Side-chain recognition between a minibinder and a KH domain

A protein surface that mixes nonpolar side chains, exposed backbone and positive charges asks several things of a partner at once. Hydrocarbon must be covered without crowding, and polar groups that lose their water need something in its place. Such a surface, on a KH type 1 domain protein from the TACK group of archaea, was the target for a helical minibinder of 75 residues. All structures and binding outcomes described here were predicted, and none was measured.

Target sequence: MKLESVVRAIGRGFNPEVAMKLLEDDYVLEVMDIRRFVGETKNALTRMRGRIIGEKGRAKTYIEERTNTKISVYGHTVSIIGRSYDVIAAREAIISLLEGSMHSTAYRLMERKIAEMSKRAIMDELMLEKALKEEKE

Starting binder sequence: MSPAQKLYVRIFLLAALELRDELMAMRNKGVDEDDPDLIEVRDNARSTAELLYKEAEDPEFKQIALDIIAYANSQ

Predicted complex (target, then binder):
């Protein structure tokens, strides 16, 4: 339900303007529980939150800019809003960081996923054009 | 109200109520008011309720927003 996802996004710390994008058909929300990766101790949570955000927010901002997504680190969750293919790429970086990889590794995996998703989007468009052409016949 | 405005009001109402309930649960557990997690929830609840107040025309929804803002500002 689109309405429920917007409400959930506000509850996970997104500005309402960003959350409202979820009303658009191709926007999705991904919510990940940091505790599932690092356990429930406050120190582990704080440390991982810091890795995702990065100094002066630079890691989070870099991922957001490269994938055209918005990321919220809020309580014990990290959440992503964006177009579906963009979210997949951003999720790649975030999961890599949650698993303990260096930032450089996470970014490299993300860049590979960006390229992969771009290629998939082109192929899906070509297959749709083929199907529409065949339907007209 | 337009259909779009009705949608915004419903979204802000639901979100503000959920955030208020989350804040209330934290306070009932005795979470310190200067705890960063509580501050995040309190500030989010207040901001969301302010949007509800701005967008709602119904006096009952406006009063709900004011009650949530007052609750967030208490303690």
């Amino acid at each position: 339900m689109k309405l429920e996802s917007v409400v959930r996004a506000i509850g996970r710390g997104f500005n309402p303007e960003v959350a409202m994008k979820l009303l658009e058909d191709d926007y999705v929300l991904e919510v990940m529980d940091i505790r599932r990766f690092v356990g429930e101790t406050k120190n582990a949570l704080t440390r991982m939150r810091g890795r995702i955000i990065g100094e002066k927010g630079r890691a989070k901002t870099y991922i957001e800019e490269r994938t055209n997504t918005k990321i919220s680190v809020y309580g014990h969750t990290v959440s992503i809003i964006g177009r579906s293919y963009d979210v997949i790429a951003a999720r790649e970086a975030i999961i890599s960081l949650l698993e303990g990889s260096m930032h450089s590794t996470a970014y490299r995996l993300m860049e590979r996923k960006i390229a992969e998703m771009s290629k998939r989007a082109i192929m899906d468009e070509l297959m749709l054009e083929k199907a529409l052409k065949e339907e007209k016949e | 109200m337009s259909p779009a405005q009705k949608l915004y009001v419903r979204i802000f109402l639901l979100a503000a109520l959920e955030l208020r309930d989350e804040l209330m649960a934290m306070r009932n557990k005795g979470v310190d008011e200067d705890d960063p997690d509580l501050i995040e929830v309190r500030d989010n609840a207040r901001s969301t309720a302010e949007l509800l107040y701005k967008e709602a025309e119904d006096p009952e929804f406006k009063q709900i927003a004011l009650d949530i803002i007052a609750y967030a500002n208490s303690q």

Each round placed mutations in the best binder so far, called the reference. Below, target residues are always identified as such, and all others belong to the binder.

Round 1 introduced p.Arg10Thr + p.Leu14Tyr + p.Leu19Met into the first helix. Arg10 had rested on target Leu3 and Leu14 on target Val7, while Leu19 grazed target Gly11 and Tyr74. Relative to the starting reference, the set was predicted to be highly detrimental to binding. No reliable bound arrangement emerged, and the loss could not be assigned to any one mutation.

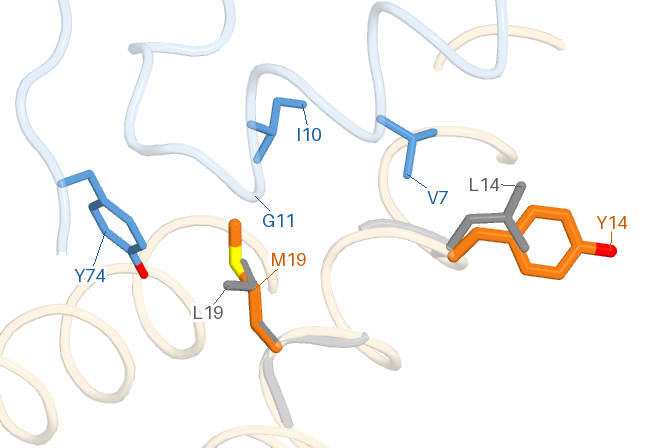
Mutations p.Leu19Met + p.Leu14Tyr are overlaid on the earlier pose near target Val7, Ile10, Gly11 and Tyr74, with old side chains gray, new ones orange and target residues blue. Only one of the repeated predictions is pictured each time, with dashes for its possible hydrogen bonds; the description keeps to bonds found in a majority of the models.

Round 2 tested p.Arg10Phe alone, replacing the arginine that lay against target Leu3. In predicted binding, this made the binder inferior to the reference. Its placement became uncertain, so no contacts were available to explain the decline.

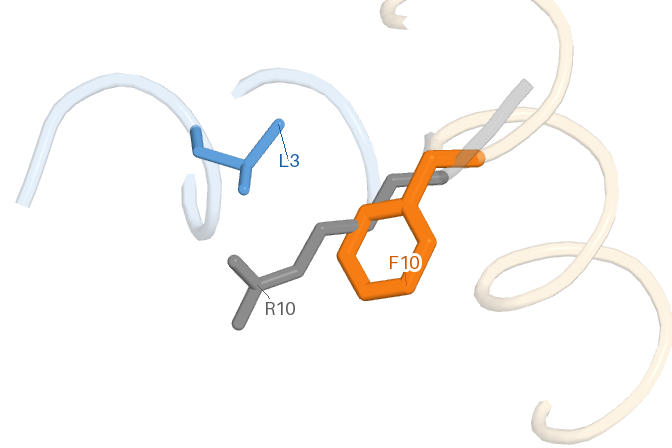
Mutation p.Arg10Phe is shown beside target Leu3.

In round 3, p.Asn44Met replaced a second-helix amide that hydrogen-bonded to the backbone of target Ile10. The mutation seemed, as modelled, strongly unfavorable to binding, and left no dependable complex. Methionine cannot donate a hydrogen bond from its side chain, and probably left the target backbone without a partner.

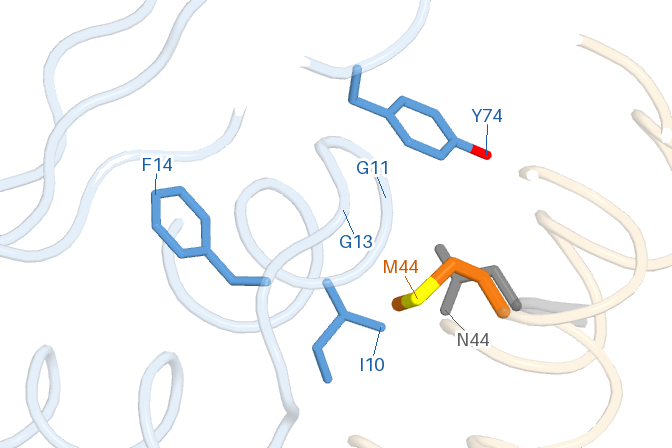
Mutation p.Asn44Met appears among target Ile10, Gly11, Gly13, Phe14 and Tyr74.

Round 4 combined p.Ala15Ser + p.Leu19Ile + p.Asn44Val. Ala15 had packed against target Ile10, Asn44 had bonded to that residue's backbone, and Leu19 had brushed target Gly11 and Tyr74. The combination was computed to be severely detrimental relative to the reference. The binder could not be placed with confidence. Loss of the amide was again a plausible cause, though it was not isolated here.

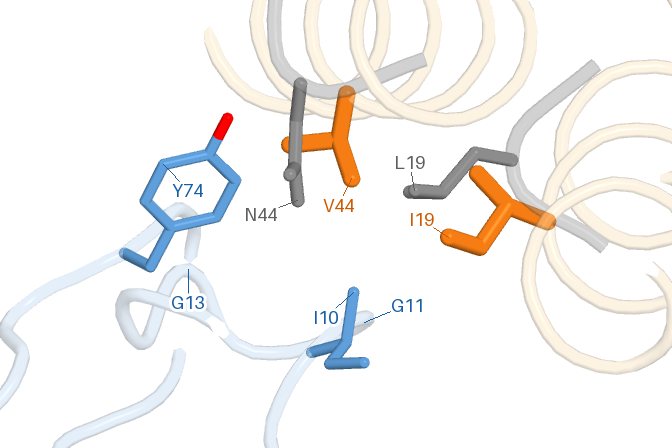
Mutations p.Asn44Val + p.Leu19Ile are drawn with target Ile10, Gly11, Gly13 and Tyr74.

Round 5 took p.Leu19Ile by itself, at the leucine that only skimmed target Gly11 and Tyr74. This made the binder far superior in predicted binding, and the variant became the reference. Ile19 packed against target Ile10 and Gly11, and Val41 gained contact with target Tyr74. Isoleucine branches closer to the backbone than leucine, which presumably put its bulk where the target's glycine left room.

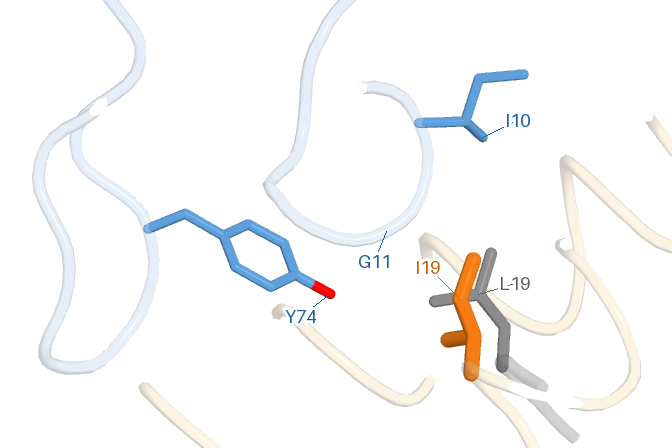
Mutation p.Leu19Ile is shown with target Ile10, Gly11 and Tyr74.

Round 6 applied the same exchange, p.Leu14Ile, to the leucine resting on target Val7. Placed in the reference, it appeared strongly unfavorable to modelled binding. Ile14 still touched target Val7, but Val41 lost its contact with target Tyr74. Branching near the backbone here may have shifted the binder enough to loosen the second helix from the target.

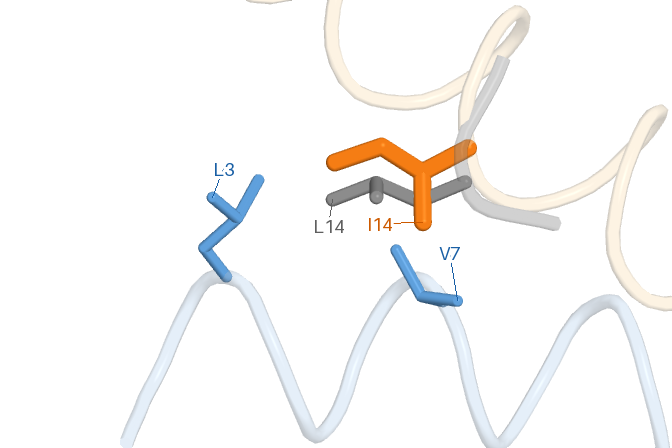
Mutation p.Leu14Ile appears beside target Leu3 and Val7.

In round 7, p.Ile11Phe changed a first-helix residue nestled among target Leu3, Val6 and Met20. It was predicted to be very detrimental relative to the reference. No well-defined binding mode remained, suggesting that a rigid ring was too large for this nonpolar cluster.

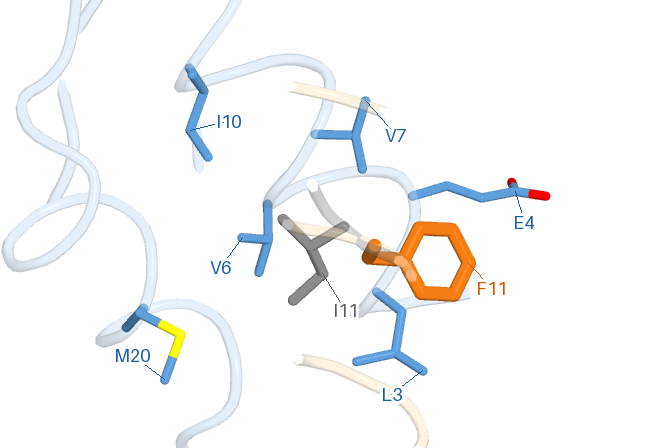
Mutation p.Ile11Phe is drawn among target Leu3, Val6, Val7, Ile10 and Met20.

Round 8 examined p.Glu22Gln, at a first-helix glutamate that formed a salt bridge with target Arg12. In computed binding, the variant was far inferior to the reference. Gln22 instead hydrogen-bonded to the backbone of target Gly11, while Phe12 lost its packing against target Ile10, and Glu40 against target Tyr74. Since the amide and the acid are similar in size, the charge was probably what mattered.

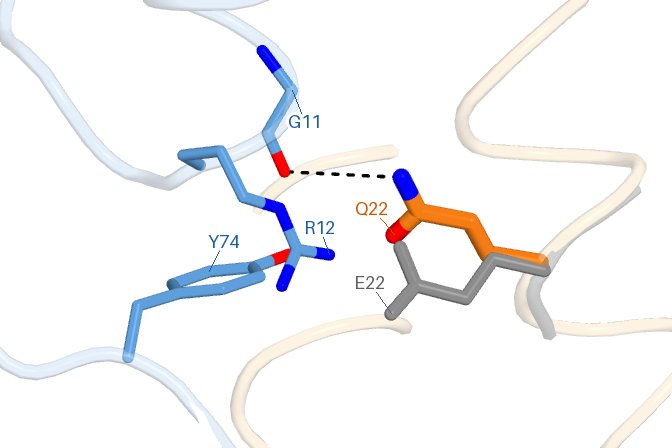
Mutation p.Glu22Gln is shown near target Gly11, Arg12 and Tyr74.

Round 9 paired p.Asp37Glu + p.Phe61Ile. Asp37, in the second helix, had scarcely reached target Leu45, Arg49 and Gly75, and Phe61, in the third, had no persistent target contact. The pair seemed favorable to predicted binding and was carried forward. Glu37 settled against target Gly75, perhaps through the reach of its extra methylene, although an indirect contribution from Ile61 could not be excluded.

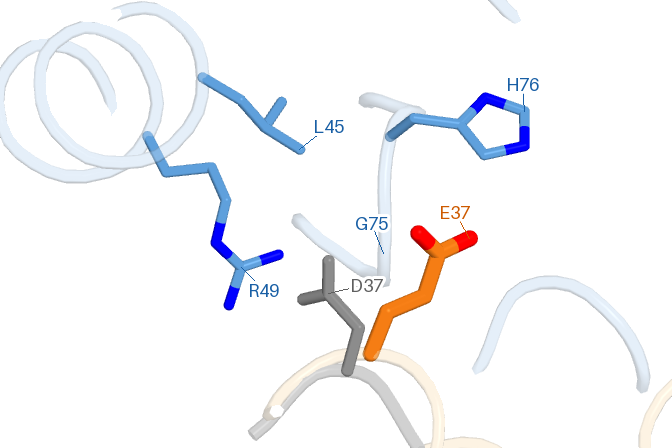
Mutation p.Asp37Glu appears with target Leu45, Arg49, Gly75 and His76.

In round 10, p.Ala15Ser + p.Asp35Leu altered the alanine on target Ile10 and a loop aspartate salt-bridged to target Lys42. Relative to the new reference, the pair was expected to be highly detrimental to binding. The complex was left unresolved. A hydroxyl beside hydrocarbon, the missing charge, or both could have been responsible.

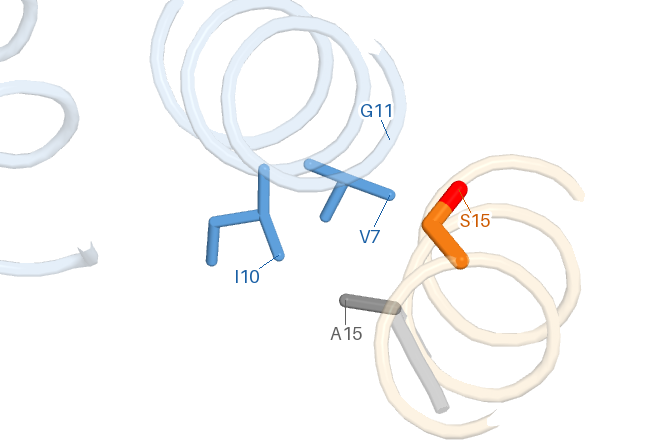
Mutation p.Ala15Ser is drawn beside target Val7, Ile10 and Gly11.

Round 11 made p.Tyr8Val + p.Ala15Val in the first helix, where Tyr8 covered target Met20 and Ala15 met target Ile10. These left the binder far inferior to the reference in modelled binding, with no trustworthy orientation. Valine may have been too short at position 8 or too bulky at position 15.

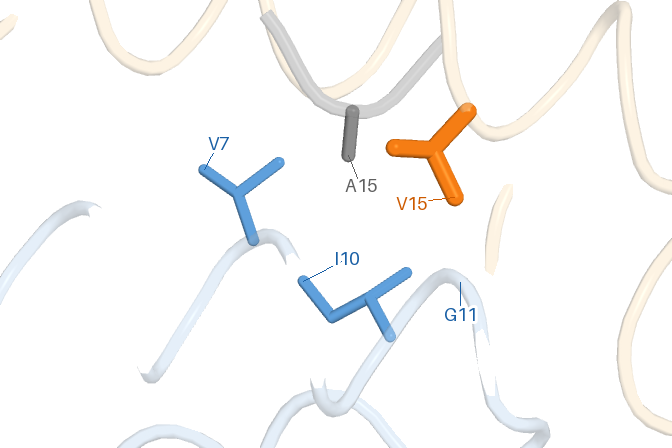
Mutation p.Ala15Val is shown with target Val7, Ile10 and Gly11.

Round 12 brought p.Phe12Leu + p.Asp34Asn + p.Ile69Leu. Phe12 had spanned target Ile10, Pro16 and Met20, whereas Asp34 in the loop and Ile69 in the third helix made no lasting target contact. The set appeared favorable to computed binding and gave the next reference. Leu12 packed only against target Pro16, which Tyr8 now also reached, and Arg10 drew away from target Leu3. A smaller residue at position 12 may have let the helix reseat, but the mutations were never separated.

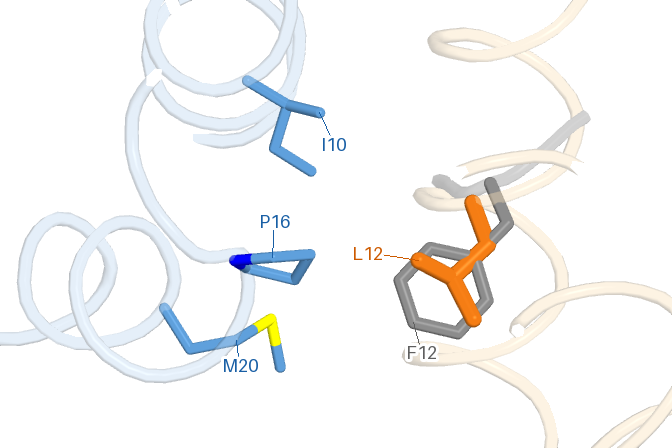
Mutation p.Phe12Leu appears among target Ile10, Pro16 and Met20.

Round 13 placed p.Asn44Glu + p.Thr48Trp in the second helix. Asn44 by then hydrogen-bonded to both the backbone of target Ile10 and target Tyr74, also packing against the latter, while Thr48 lightly touched target Ile10. The pair was predicted to be severely detrimental relative to the reference. No credible complex formed, possibly because a carboxylate could not replace the amide as a donor, or because tryptophan lacked room.

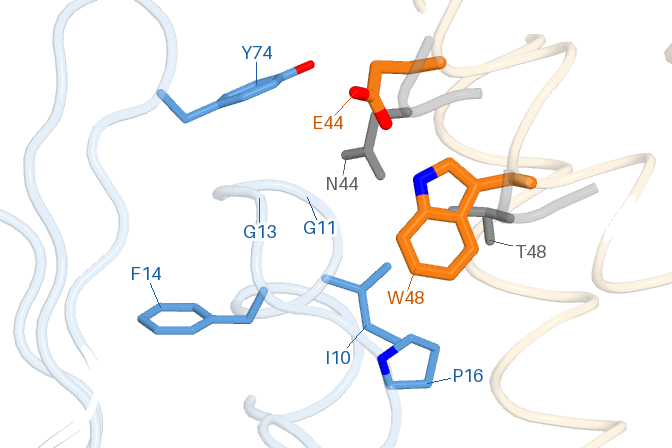
Mutations p.Asn44Glu + p.Thr48Trp are drawn near target Ile10, Gly13, Pro16 and Tyr74.

Round 14 tested p.Tyr8Phe + p.Ala15Ser + p.Glu40Ala. Tyr8 had lain on target Pro16 and Met20, and Ala15 on target Ile10. Glu40, in the second helix, had paired with target Arg49, leaned on target Tyr74 and hydrogen-bonded to the backbone of target Gly75. In predicted binding, the variant was inferior to the reference. Phe8 and Ser15 kept their packing partners, but Ala40 only grazed target Tyr74, making the lost glutamate a likely, though unproven, cause.

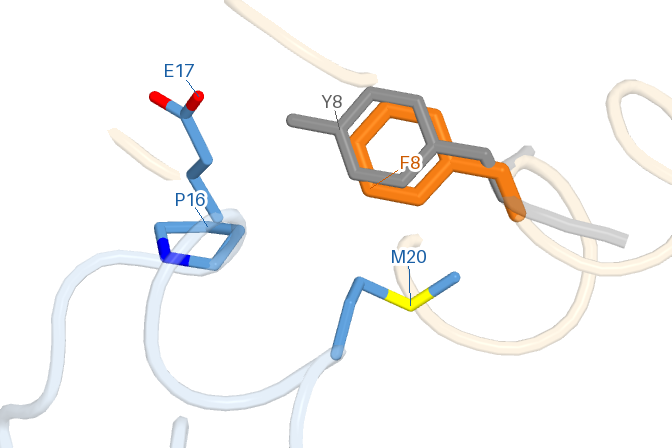
Mutation p.Tyr8Phe is shown beside target Pro16, Glu17 and Met20.

In round 15, p.Ile11Val + p.Glu37Gln + p.Glu40Ile changed the isoleucine among target Leu3, Val6 and Met20 and both glutamates beside target Gly75. Together they seemed unfavorable to modelled binding. Val11 and Gln37 retained their packing, and Gln37 added a hydrogen bond to the backbone of target Gly75. Ile40 still lay on target Tyr74 but made no polar bonds, again suggesting that the carboxylate at position 40 mattered.

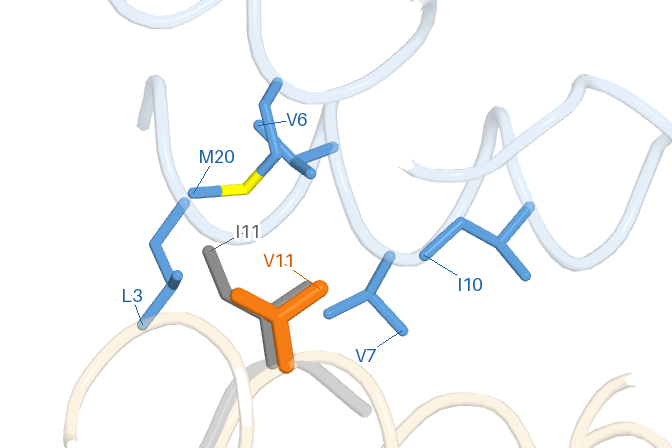
Mutation p.Ile11Val appears with target Leu3, Val6, Val7, Ile10 and Met20.

Round 16 introduced p.Arg10Tyr, where the arginine had only a marginal contact with target Leu3. The mutation was predicted to be roughly neutral for binding, and the reference was retained. Tyr10 packed against target Leu3, but this contact apparently added little. The contacts did not explain why phenylalanine had fared worse in the starting design.

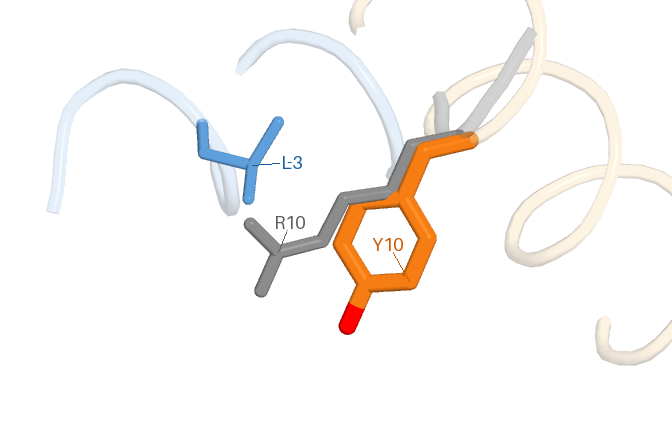
Mutation p.Arg10Tyr is drawn next to target Leu3.

Round 17 joined p.Ile11Met + p.Asn44Thr, replacing the isoleucine on target Leu3, Val6 and Met20 and the amide linking target Ile10 and Tyr74. The pair made the binder far inferior to the reference in computed binding. Met11 kept the same partners, and Thr44 still bonded to and packed against target Tyr74. However, the hydrogen bond to the backbone of target Ile10 disappeared, as did the packing of Ile19 against that residue and of Val41 against target Tyr74. Threonine was perhaps too short to bridge both sites, although methionine may have contributed.

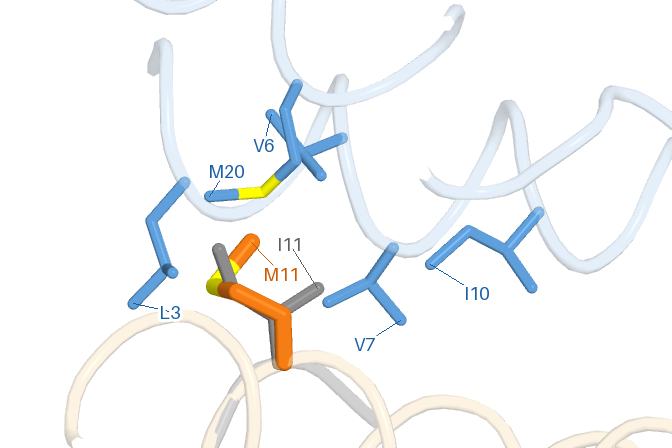
Mutation p.Ile11Met is shown among target Leu3, Val6, Val7, Ile10 and Met20.

The best design of the series was therefore that of round 12, carrying p.Phe12Leu + p.Leu19Ile + p.Asp34Asn + p.Asp37Glu + p.Phe61Ile + p.Ile69Leu. It was predicted to bind far better than the start, and its interface was modelled with confidence.

Final binder sequence: MSPAQKLYVRILLLAALEIRDELMAMRNKGVDENDPELIEVRDNARSTAELLYKEAEDPEIKQIALDILAYANSQ

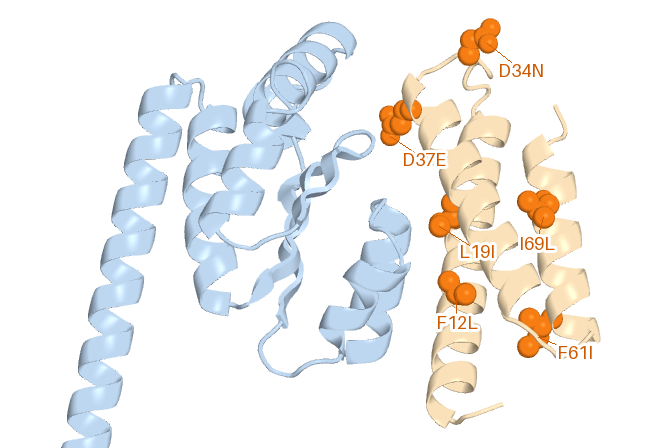
The whole final complex is shown with the target pale blue, the binder pale orange and the side chains that differ from the start as orange spheres.

Against this target, the predictions favored a closely fitted nonpolar face on the first helix: Ile11 among target Leu3, Val6 and Met20, Leu14 on target Val7, a small Ala15 on target Ile10, and Ile19 over target Ile10 and Gly11. Tyr8 and Leu12, joined by Leu51 from the second helix, covered target Pro16. Shape counted, since isoleucine was preferred to leucine at position 19 and the reverse held at position 14.

Around that face, the favored design set acids against the target's bases, with Glu22 meeting target Arg12, Asp35 target Lys42 and Glu40 target Arg49, although only Glu22 was tested alone. Asn44 supplied an amide for the backbone of target Ile10 and for target Tyr74, with Val41 and Glu37 packing against target Tyr74 and Gly75, respectively. The predictions argued most clearly against a ring at position 11, isoleucine at 14, loss of the charge at 22 and replacement of the amide at 44, and more tentatively against enlarging Ala15 or removing the acids at 35 and 40.